Target, a TfoX N-terminal domain-containing protein from Actinomycetota: MDLPKHSDEAKERFRSLVTPAPGVEVRPMFGSVGAFVNGTMFAGLFGADVGVKLDEAGLEELRALPGSGPFGPEGRPMGGWLSLPAELDDTARSAWVDRARDHVATLPPKVRKPKRQAPRRPERA

Starting minibinder: SKITKKILKEIFEKALVEAMENWEEYMPEKYDLDEMSEEEIEKVEMKILKKIVEKYIEEYLNQ

Predicted starting complex, target first:
Amino acid sequence: MDLPKHSDEAKERFRSLVTPAPGVEVRPMFGSVGAFVNGTMFAGLFGADVGVKLDEAGLEELRALPGSGPFGPEGRPMGGWLSLPAELDDTARSAWVDRARDHVATLPPKVRKPKRQAPRRPERA
Amino acid sequence: SKITKKILKEIFEKALVEAMENWEEYMPEKYDLDEMSEEEIEKVEMKILKKIVEKYIEEYLNQ
């Protein structure tokens, strides 16, 4: 199984959907791009799909839109995520991305694991 | 039991979802992401994914 390839144009368009805010970062991820708030991903690009992580109410509303669908690998859709309909314009897509950010921002922050305990040399003047 | 192509695909997809959902937890803190190209980051990501796949293969084979 091969990972999808993502053009620079697709990654730039995805980045434009993400409202700049404190604690929000857009990062490269597996040849694609993901948006994170407080260390937790709330939106991402996978293949041609833009996906968002939502609470149950958000998932119900999005699932009701024609053209929404599962997000992630075909054989293992990511729970709590849906892909946005392809026909939405960028304003509508950004609104869903904002809603996902607001939902995920209520979750506990994530931090990267510390590296193994190798003491740093003290800096001296 | 044997690992078929279908089972290997399922293991790979499970590993990819795990790596994506927990990306910041898997990415070692020692990497200064702002100083790395996308290609350099991807090489680290593929090493992480390979390790998760190997773990899941071992778990499957030990059932």

All structures here were modelled, and each effect rests on a computed assessment of the interface rather than on a measurement.

## Step 1: E29->K

The mutation E29->K, in the binder's first helix, was predicted to be beneficial. The glutamate had formed a backbone-to-backbone hydrogen bond with target K113 and rested against P114, whereas the lysine only grazed target R112. Binder E13 also lost its hydrogen bond to the backbone of target G75. Fewer contacts and a positive charge beside a basic stretch of the target offer no obvious explanation for the gain. K29 was carried forward.

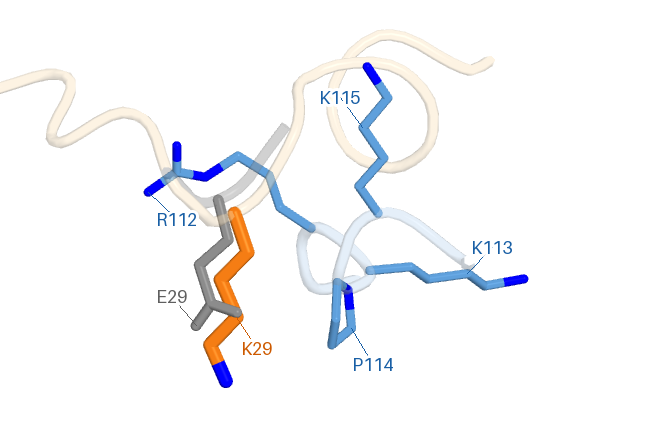
E29->K beside target R112, K113, P114 and K115, with the old side chain in gray, the new one in orange and target residues in blue. In every panel, a dashed line is a polar contact in that particular model; the text goes by what most predictions agree on, which may be fewer bonds.

## Step 2: V17->T

With V17->T in the first helix, predicted binding was essentially unchanged. Threonine kept valine's packing against target P73, R76 and M78 and added a hydrogen bond to the R76 backbone. The two side chains are similar in size and branching, which probably let either fit, and the new bond may only have repaid the cost of taking a hydroxyl out of water. Valine was retained.

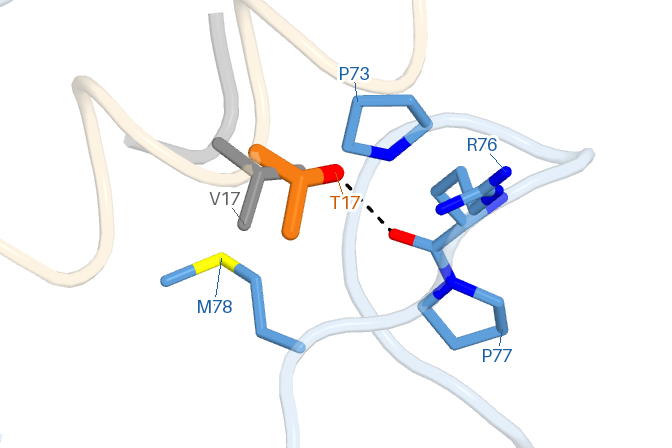
V17->T with target P73, R76, P77 and M78.

## Step 3: L33->N

L33->N, in the loop between the binder's helices, was predicted to bind more weakly than the best design so far. Leucine had lain against target R27, but asparagine found no lasting partner. Binder E38 also lost its salt bridge to target K11 and its packing on P28. Arginine has a hydrocarbon stem that a nonpolar side chain can cover, and a small amide was probably ill suited to that role. The mutation was dropped.

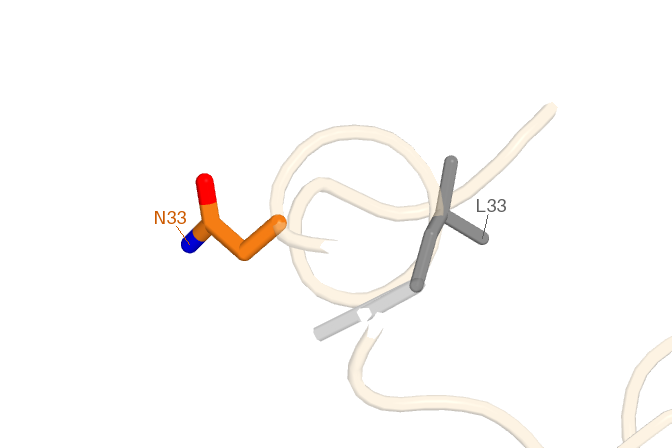
L33->N, with the old binder superimposed on the new pose and no target residue near enough to draw.

## Step 4: E42->F

Predicted binding improved with E42->F in the second helix. Glutamate had only brushed target G31, while phenylalanine packed against L3, F30 and G31. The likely reason was that an aromatic ring could cover this nonpolar patch, which offered little to a carboxylate. Glycine, having no side chain, also leaves room for a ring to approach the backbone. F42 joined K29 in the best design so far.

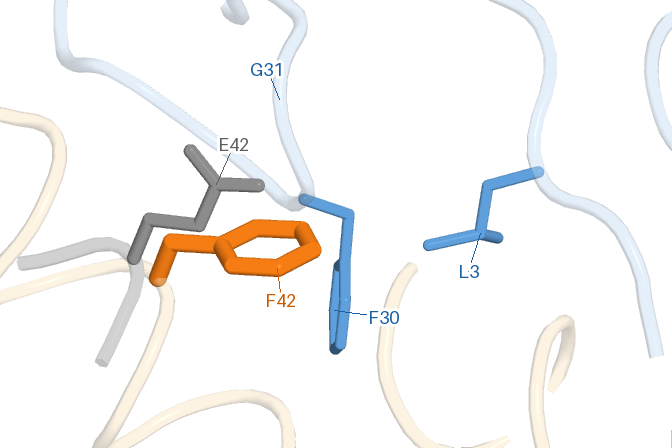
E42->F with target L3, F30 and G31.

## Step 5: V44->A

V44->A, also in the second helix, was predicted to be neutral. Neither side chain made steady contact with the target. Elsewhere, binder K30 gained a salt bridge to target E25 while approaching the like charge of R27, and binder E24, M27 and Y31 lost their contacts with target R112. These shifts had little net effect, and the mutation was not kept.

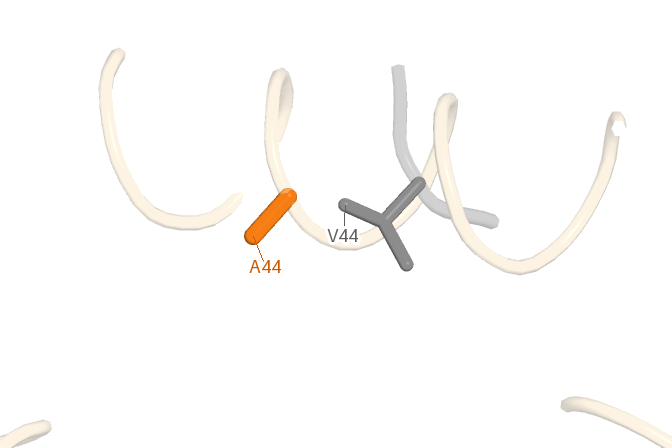
V44->A, with no target residue close enough to be shown.

## Step 6: K9->E, V17->P, K30->T and E38->N

Together, K9->E, V17->P, K30->T and E38->N were predicted to be strongly deleterious. In the first helix, position 9 lost a faint contact with target M1, P17 kept target P73 and R76 but lost M78, and position 30 stayed out of contact. In the second, N38 still touched target P28, but its neutral amide could not maintain the salt bridge to K11.

Proline lacks the backbone NH needed for helical hydrogen bonding, so it may have distorted the first helix. Binder M20 and W23 both lost target M29, consistent with that idea, but no single mutation could be blamed. All four were discarded.

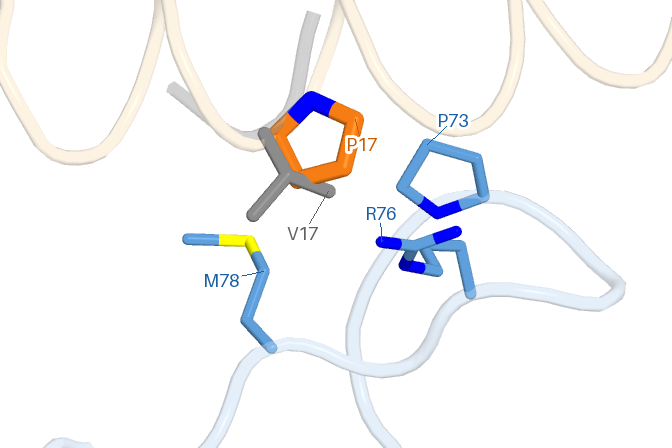
V17->P with target P73, R76 and M78.

## Step 7: F12->G, K29->D, M46->Y and L49->I

The design carrying F12->G, K29->D, M46->Y and L49->I was predicted to bind much more weakly. Glycine removed the ring that had packed on target M1 and L3, and tyrosine lost methionine's contacts with target L3 and F30. D29 kept target R112 and K113 and added P114, while I49 kept target F30 and added M1.

Reduced nonpolar packing around target L3 was a plausible cause, perhaps compounded by glycine loosening the first helix, although the effects could not be separated. None was adopted.

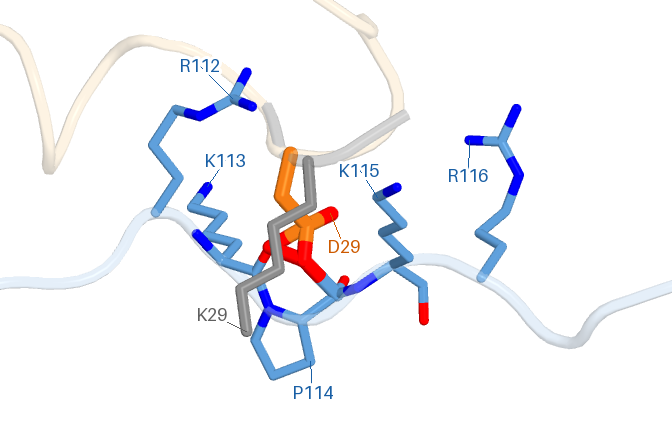
K29->D with target R112, K113, P114, K115 and R116.

## Step 8: L8->F, E13->D, L16->N and E21->Q

Predicted binding was reduced by the first-helix combination L8->F, E13->D, L16->N and E21->Q. Position 8 had no steady target contact in either form. D13 kept target P73 and exchanged G75 for R76. Q21 kept target M78 and hydrogen-bonded to the G79 backbone, while the bond from its own backbone to target K110 disappeared.

The clearest change was at position 16, where leucine had nestled against target L3, F30 and F46, and asparagine merely skimmed L3, F46 and P73. A polar amide in this hydrophobic site was a likely contributor, though it was not tested alone. The set was rejected.

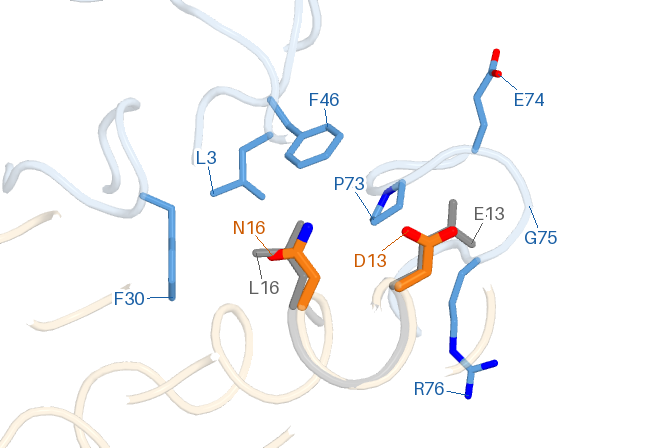
E13->D and L16->N with target L3, F30, F46, P73 and neighboring loop residues.

## Step 9: Y26->I

Y26->I, in the first helix, was predicted to be deleterious. Neither residue touched the target consistently, so direct contacts did not explain the result. Binder E21 lost target M78, and binder M27 and Y31 lost target R112, while binder E24 gained a salt bridge to target K110. The tyrosine may have supported the binder's own shape near the end of the helix, and it was kept.

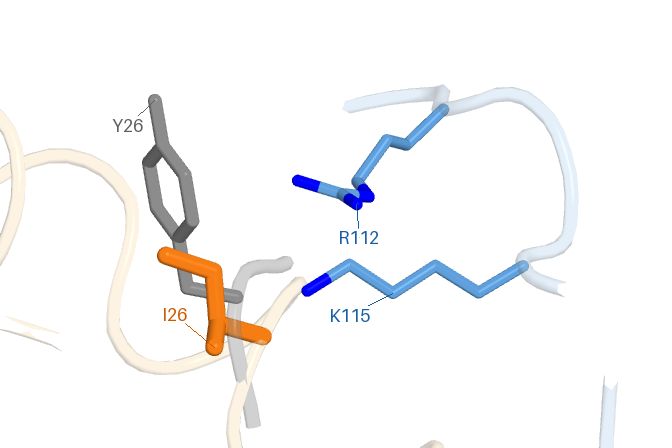
Y26->I with target R112 and K115.

## Step 10: V17->F

V17->F was predicted to weaken binding greatly. The ring kept target P73 and M78 and reached F46 and G72, but gave up R76. Binder M20 lost its packing on target M78, while binder E21 gained a salt bridge to target K53 and a hydrogen bond to W81.

Since valine and threonine had been about equally acceptable, this site appeared to suit a compact side chain. The bulky ring probably disturbed the neighboring packing by more than the new contacts could repay. Valine stayed.

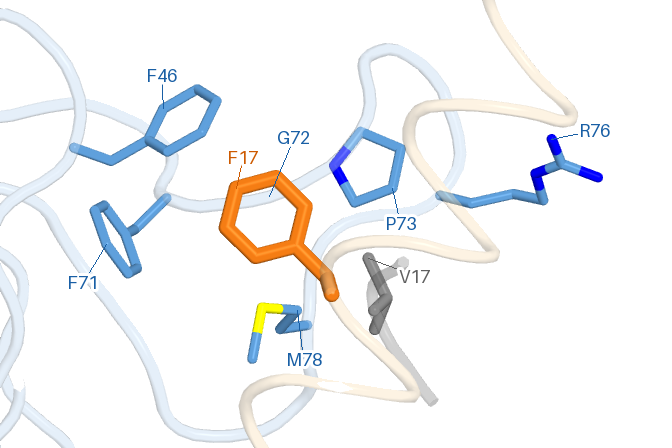
V17->F with target F46, F71, G72, P73, R76 and M78.

## Step 11: L33->V

The loop mutation L33->V left predicted binding about the same. Leucine had touched target R27 and R112 in the best design so far, and valine kept only R27. Binder E24, M27 and Y31 lost R112 as well. Set beside the asparagine of step 3, this suggested that a nonpolar contact with R27 mattered more than reaching R112. Leucine remained in place.

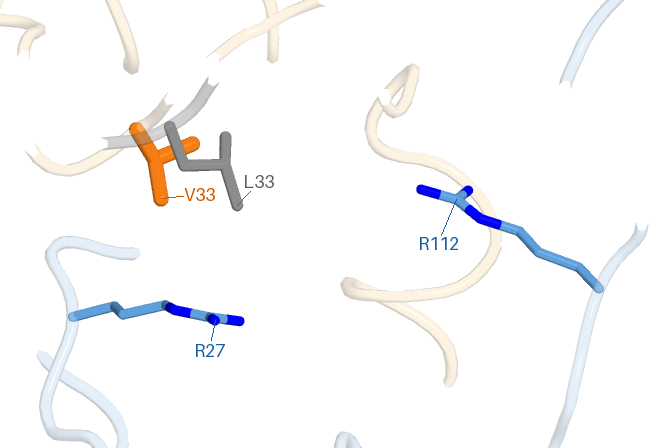
L33->V with target R27 and R112.

## Step 12: F12->Y, E13->R, K30->R and M46->F

Combining F12->Y, E13->R, K30->R and M46->F gave a design predicted to bind more weakly. Y12 hydrogen-bonded to the backbone of target M1 but lost L3. R13 packed on target P73, E74 and R76 and hydrogen-bonded to the E74 backbone. R30 formed a salt bridge with target E25, though close to the positive R27. F46 of the binder lost methionine's contacts with target L3 and F30.

As in step 7, positions 12 and 46 both released target L3, and the new polar bonds apparently did not compensate. The individual contributions remained unknown, and the set was not carried forward.

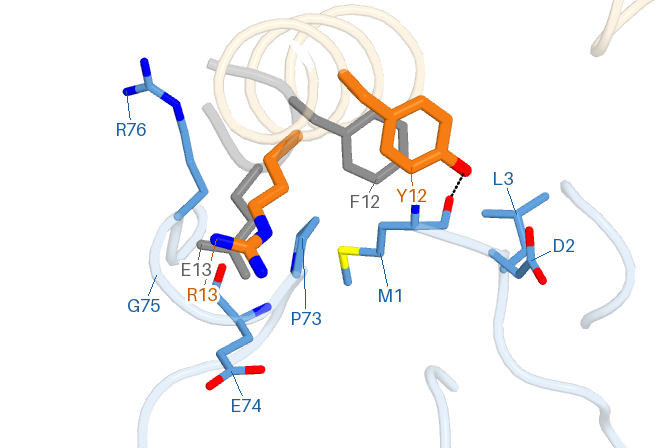
E13->R and F12->Y with target M1, L3, P73, E74, R76 and adjacent residues.

## Step 13: L8->A, K30->L, L33->F and E45->P

L8->A, K30->L, L33->F and E45->P together sharply reduced predicted binding. A8 remained out of contact, L30 grazed target R27, and F33 lost both R27 and R112 of the target. In the second helix, E45 had packed on target M29 and F30 and hydrogen-bonded to the F30 backbone, whereas proline kept only the F30 packing.

The binder also shifted on the target. A proline-distorted helix or a poorly fitting ring in the loop could have contributed, but neither was isolated. All four mutations were abandoned.

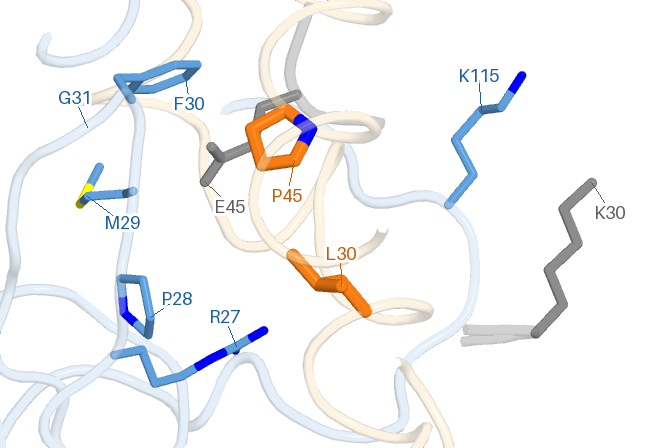
E45->P and K30->L with target residues R27 through G31 and K115.

## Step 14: E25->A

E25->A, in the first helix, was predicted to be neutral. Glutamate had made only glancing contacts with target K110, V111, R112 and K113, and alanine still brushed K110 and V111. Binder E24, M27 and Y31 again lost target R112. An acidic residue beside this basic stretch might look useful, but so loose an association apparently added little. The best design so far kept E25.

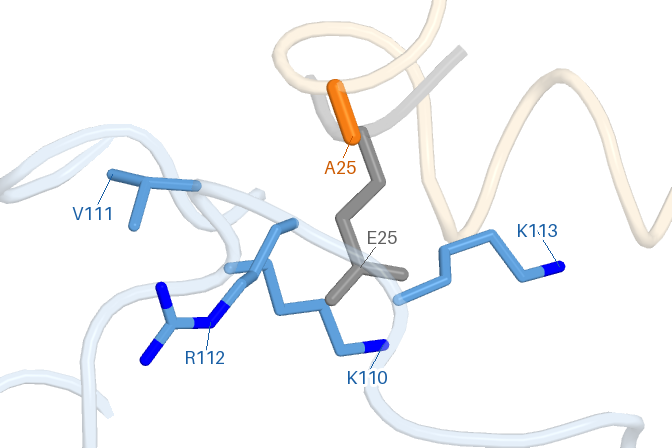
E25->A with target K110, V111, R112 and K113.

## Step 15: W23->N, E24->L, P28->G and V44->A

The set W23->N, E24->L, P28->G and V44->A was predicted to bind more tightly. Tryptophan had covered target R27, M29, F30 and F36, of which the smaller asparagine kept M29 and F36. At position 24, leucine kept target G39 and traded V111 and R112 for R27 and F36. G28 lost proline's faint contact with target R112, and A44 made no steady contact. Binder E13 regained its hydrogen bond to the backbone of target G75, and binder L16 gained target P73.

Shrinking residue 23 may have made room for leucine to cover F36 and the stem of R27 on the target's strands. V44->A had been neutral alone, which pointed toward the other mutations without distinguishing among them. All four were carried forward.

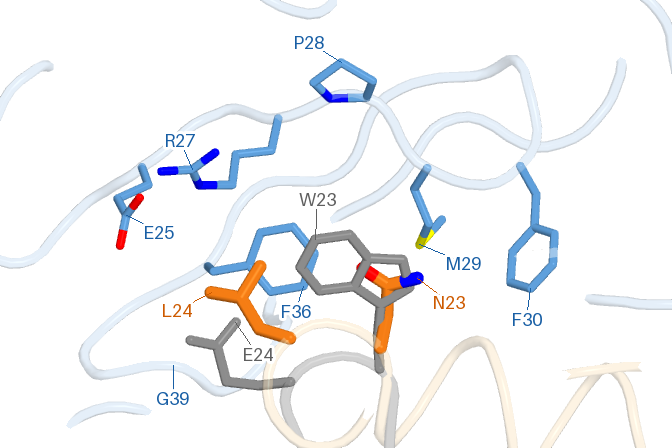
E24->L and W23->N with target R27, M29, F30, F36, G39 and nearby residues.

## Step 16: L49->M

Predicted binding was virtually unchanged by L49->M in the second helix. Both side chains packed against target F30, suggesting that either medium-sized hydrophobic residue could serve there. Leucine was retained.

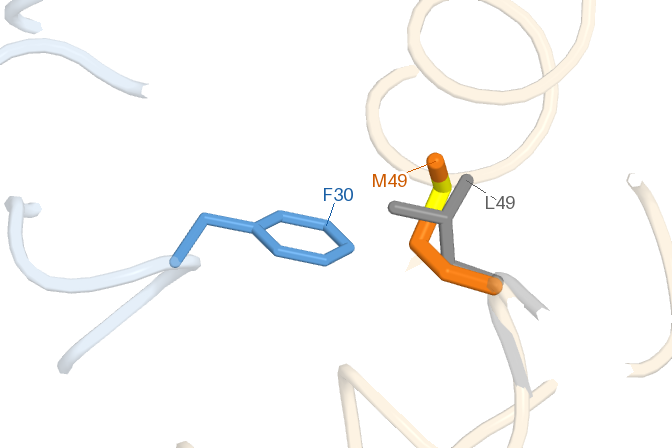
L49->M with target F30.

## The final design and the target's preferences

The best design overall came from step 15 and carried W23->N, E24->L, P28->G, E29->K, E42->F and V44->A. It was predicted to bind much more tightly than the starting design, and its interface was modelled with confidence.

Final sequence: SKITKKILKEIFEKALVEAMENNLEYMGKKYDLDEMSEEEIFKAEMKILKKIVEKYIEEYLNQ

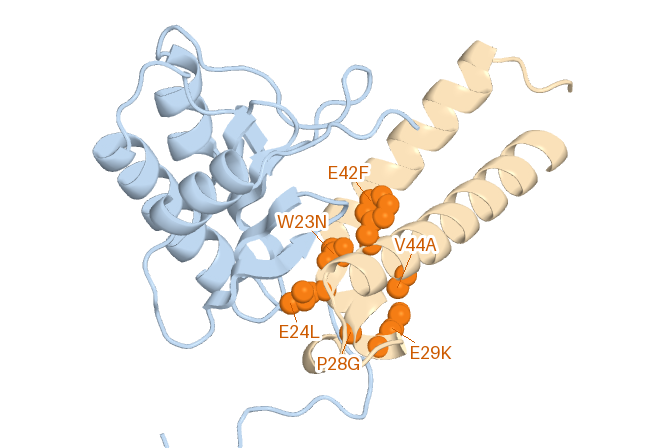
The final complex, with the target in pale blue, the binder in pale orange and side chains that differ from the start as orange spheres.

The predictions favored hydrophobic coverage of target F30 and its neighbors L3, M29 and F46, supplied by binder L16, A19, M20, F42, M46 and L49. An aromatic ring suited position 42, and leucine or methionine suited position 49. Position 17 favored compact valine or threonine against target P73, R76 and M78. Position 33 favored leucine or valine against target R27, and L24 with N23 covered target F36 as part of a beneficial set.

Polar contacts bordered this core in the final model. Binder D34 and E38 formed salt bridges with target R27 and K11, respectively, and binder E13 and E45 hydrogen-bonded to the target backbone at G75 and F30. Contacts with target R112 appeared dispensable, while binder K29 and Y26 were favored for reasons the contacts left unclear.

The predictions argued against phenylalanine at binder position 17, asparagine at 33 and isoleucine at 26. Less certainly, because the mutations came in groups, they disfavored proline at helical positions 17 and 45, glycine at 12, a polar residue at 16 and aromatic rings at 46. Extra hydrogen bonds and salt bridges did not appear to make up for lost nonpolar packing.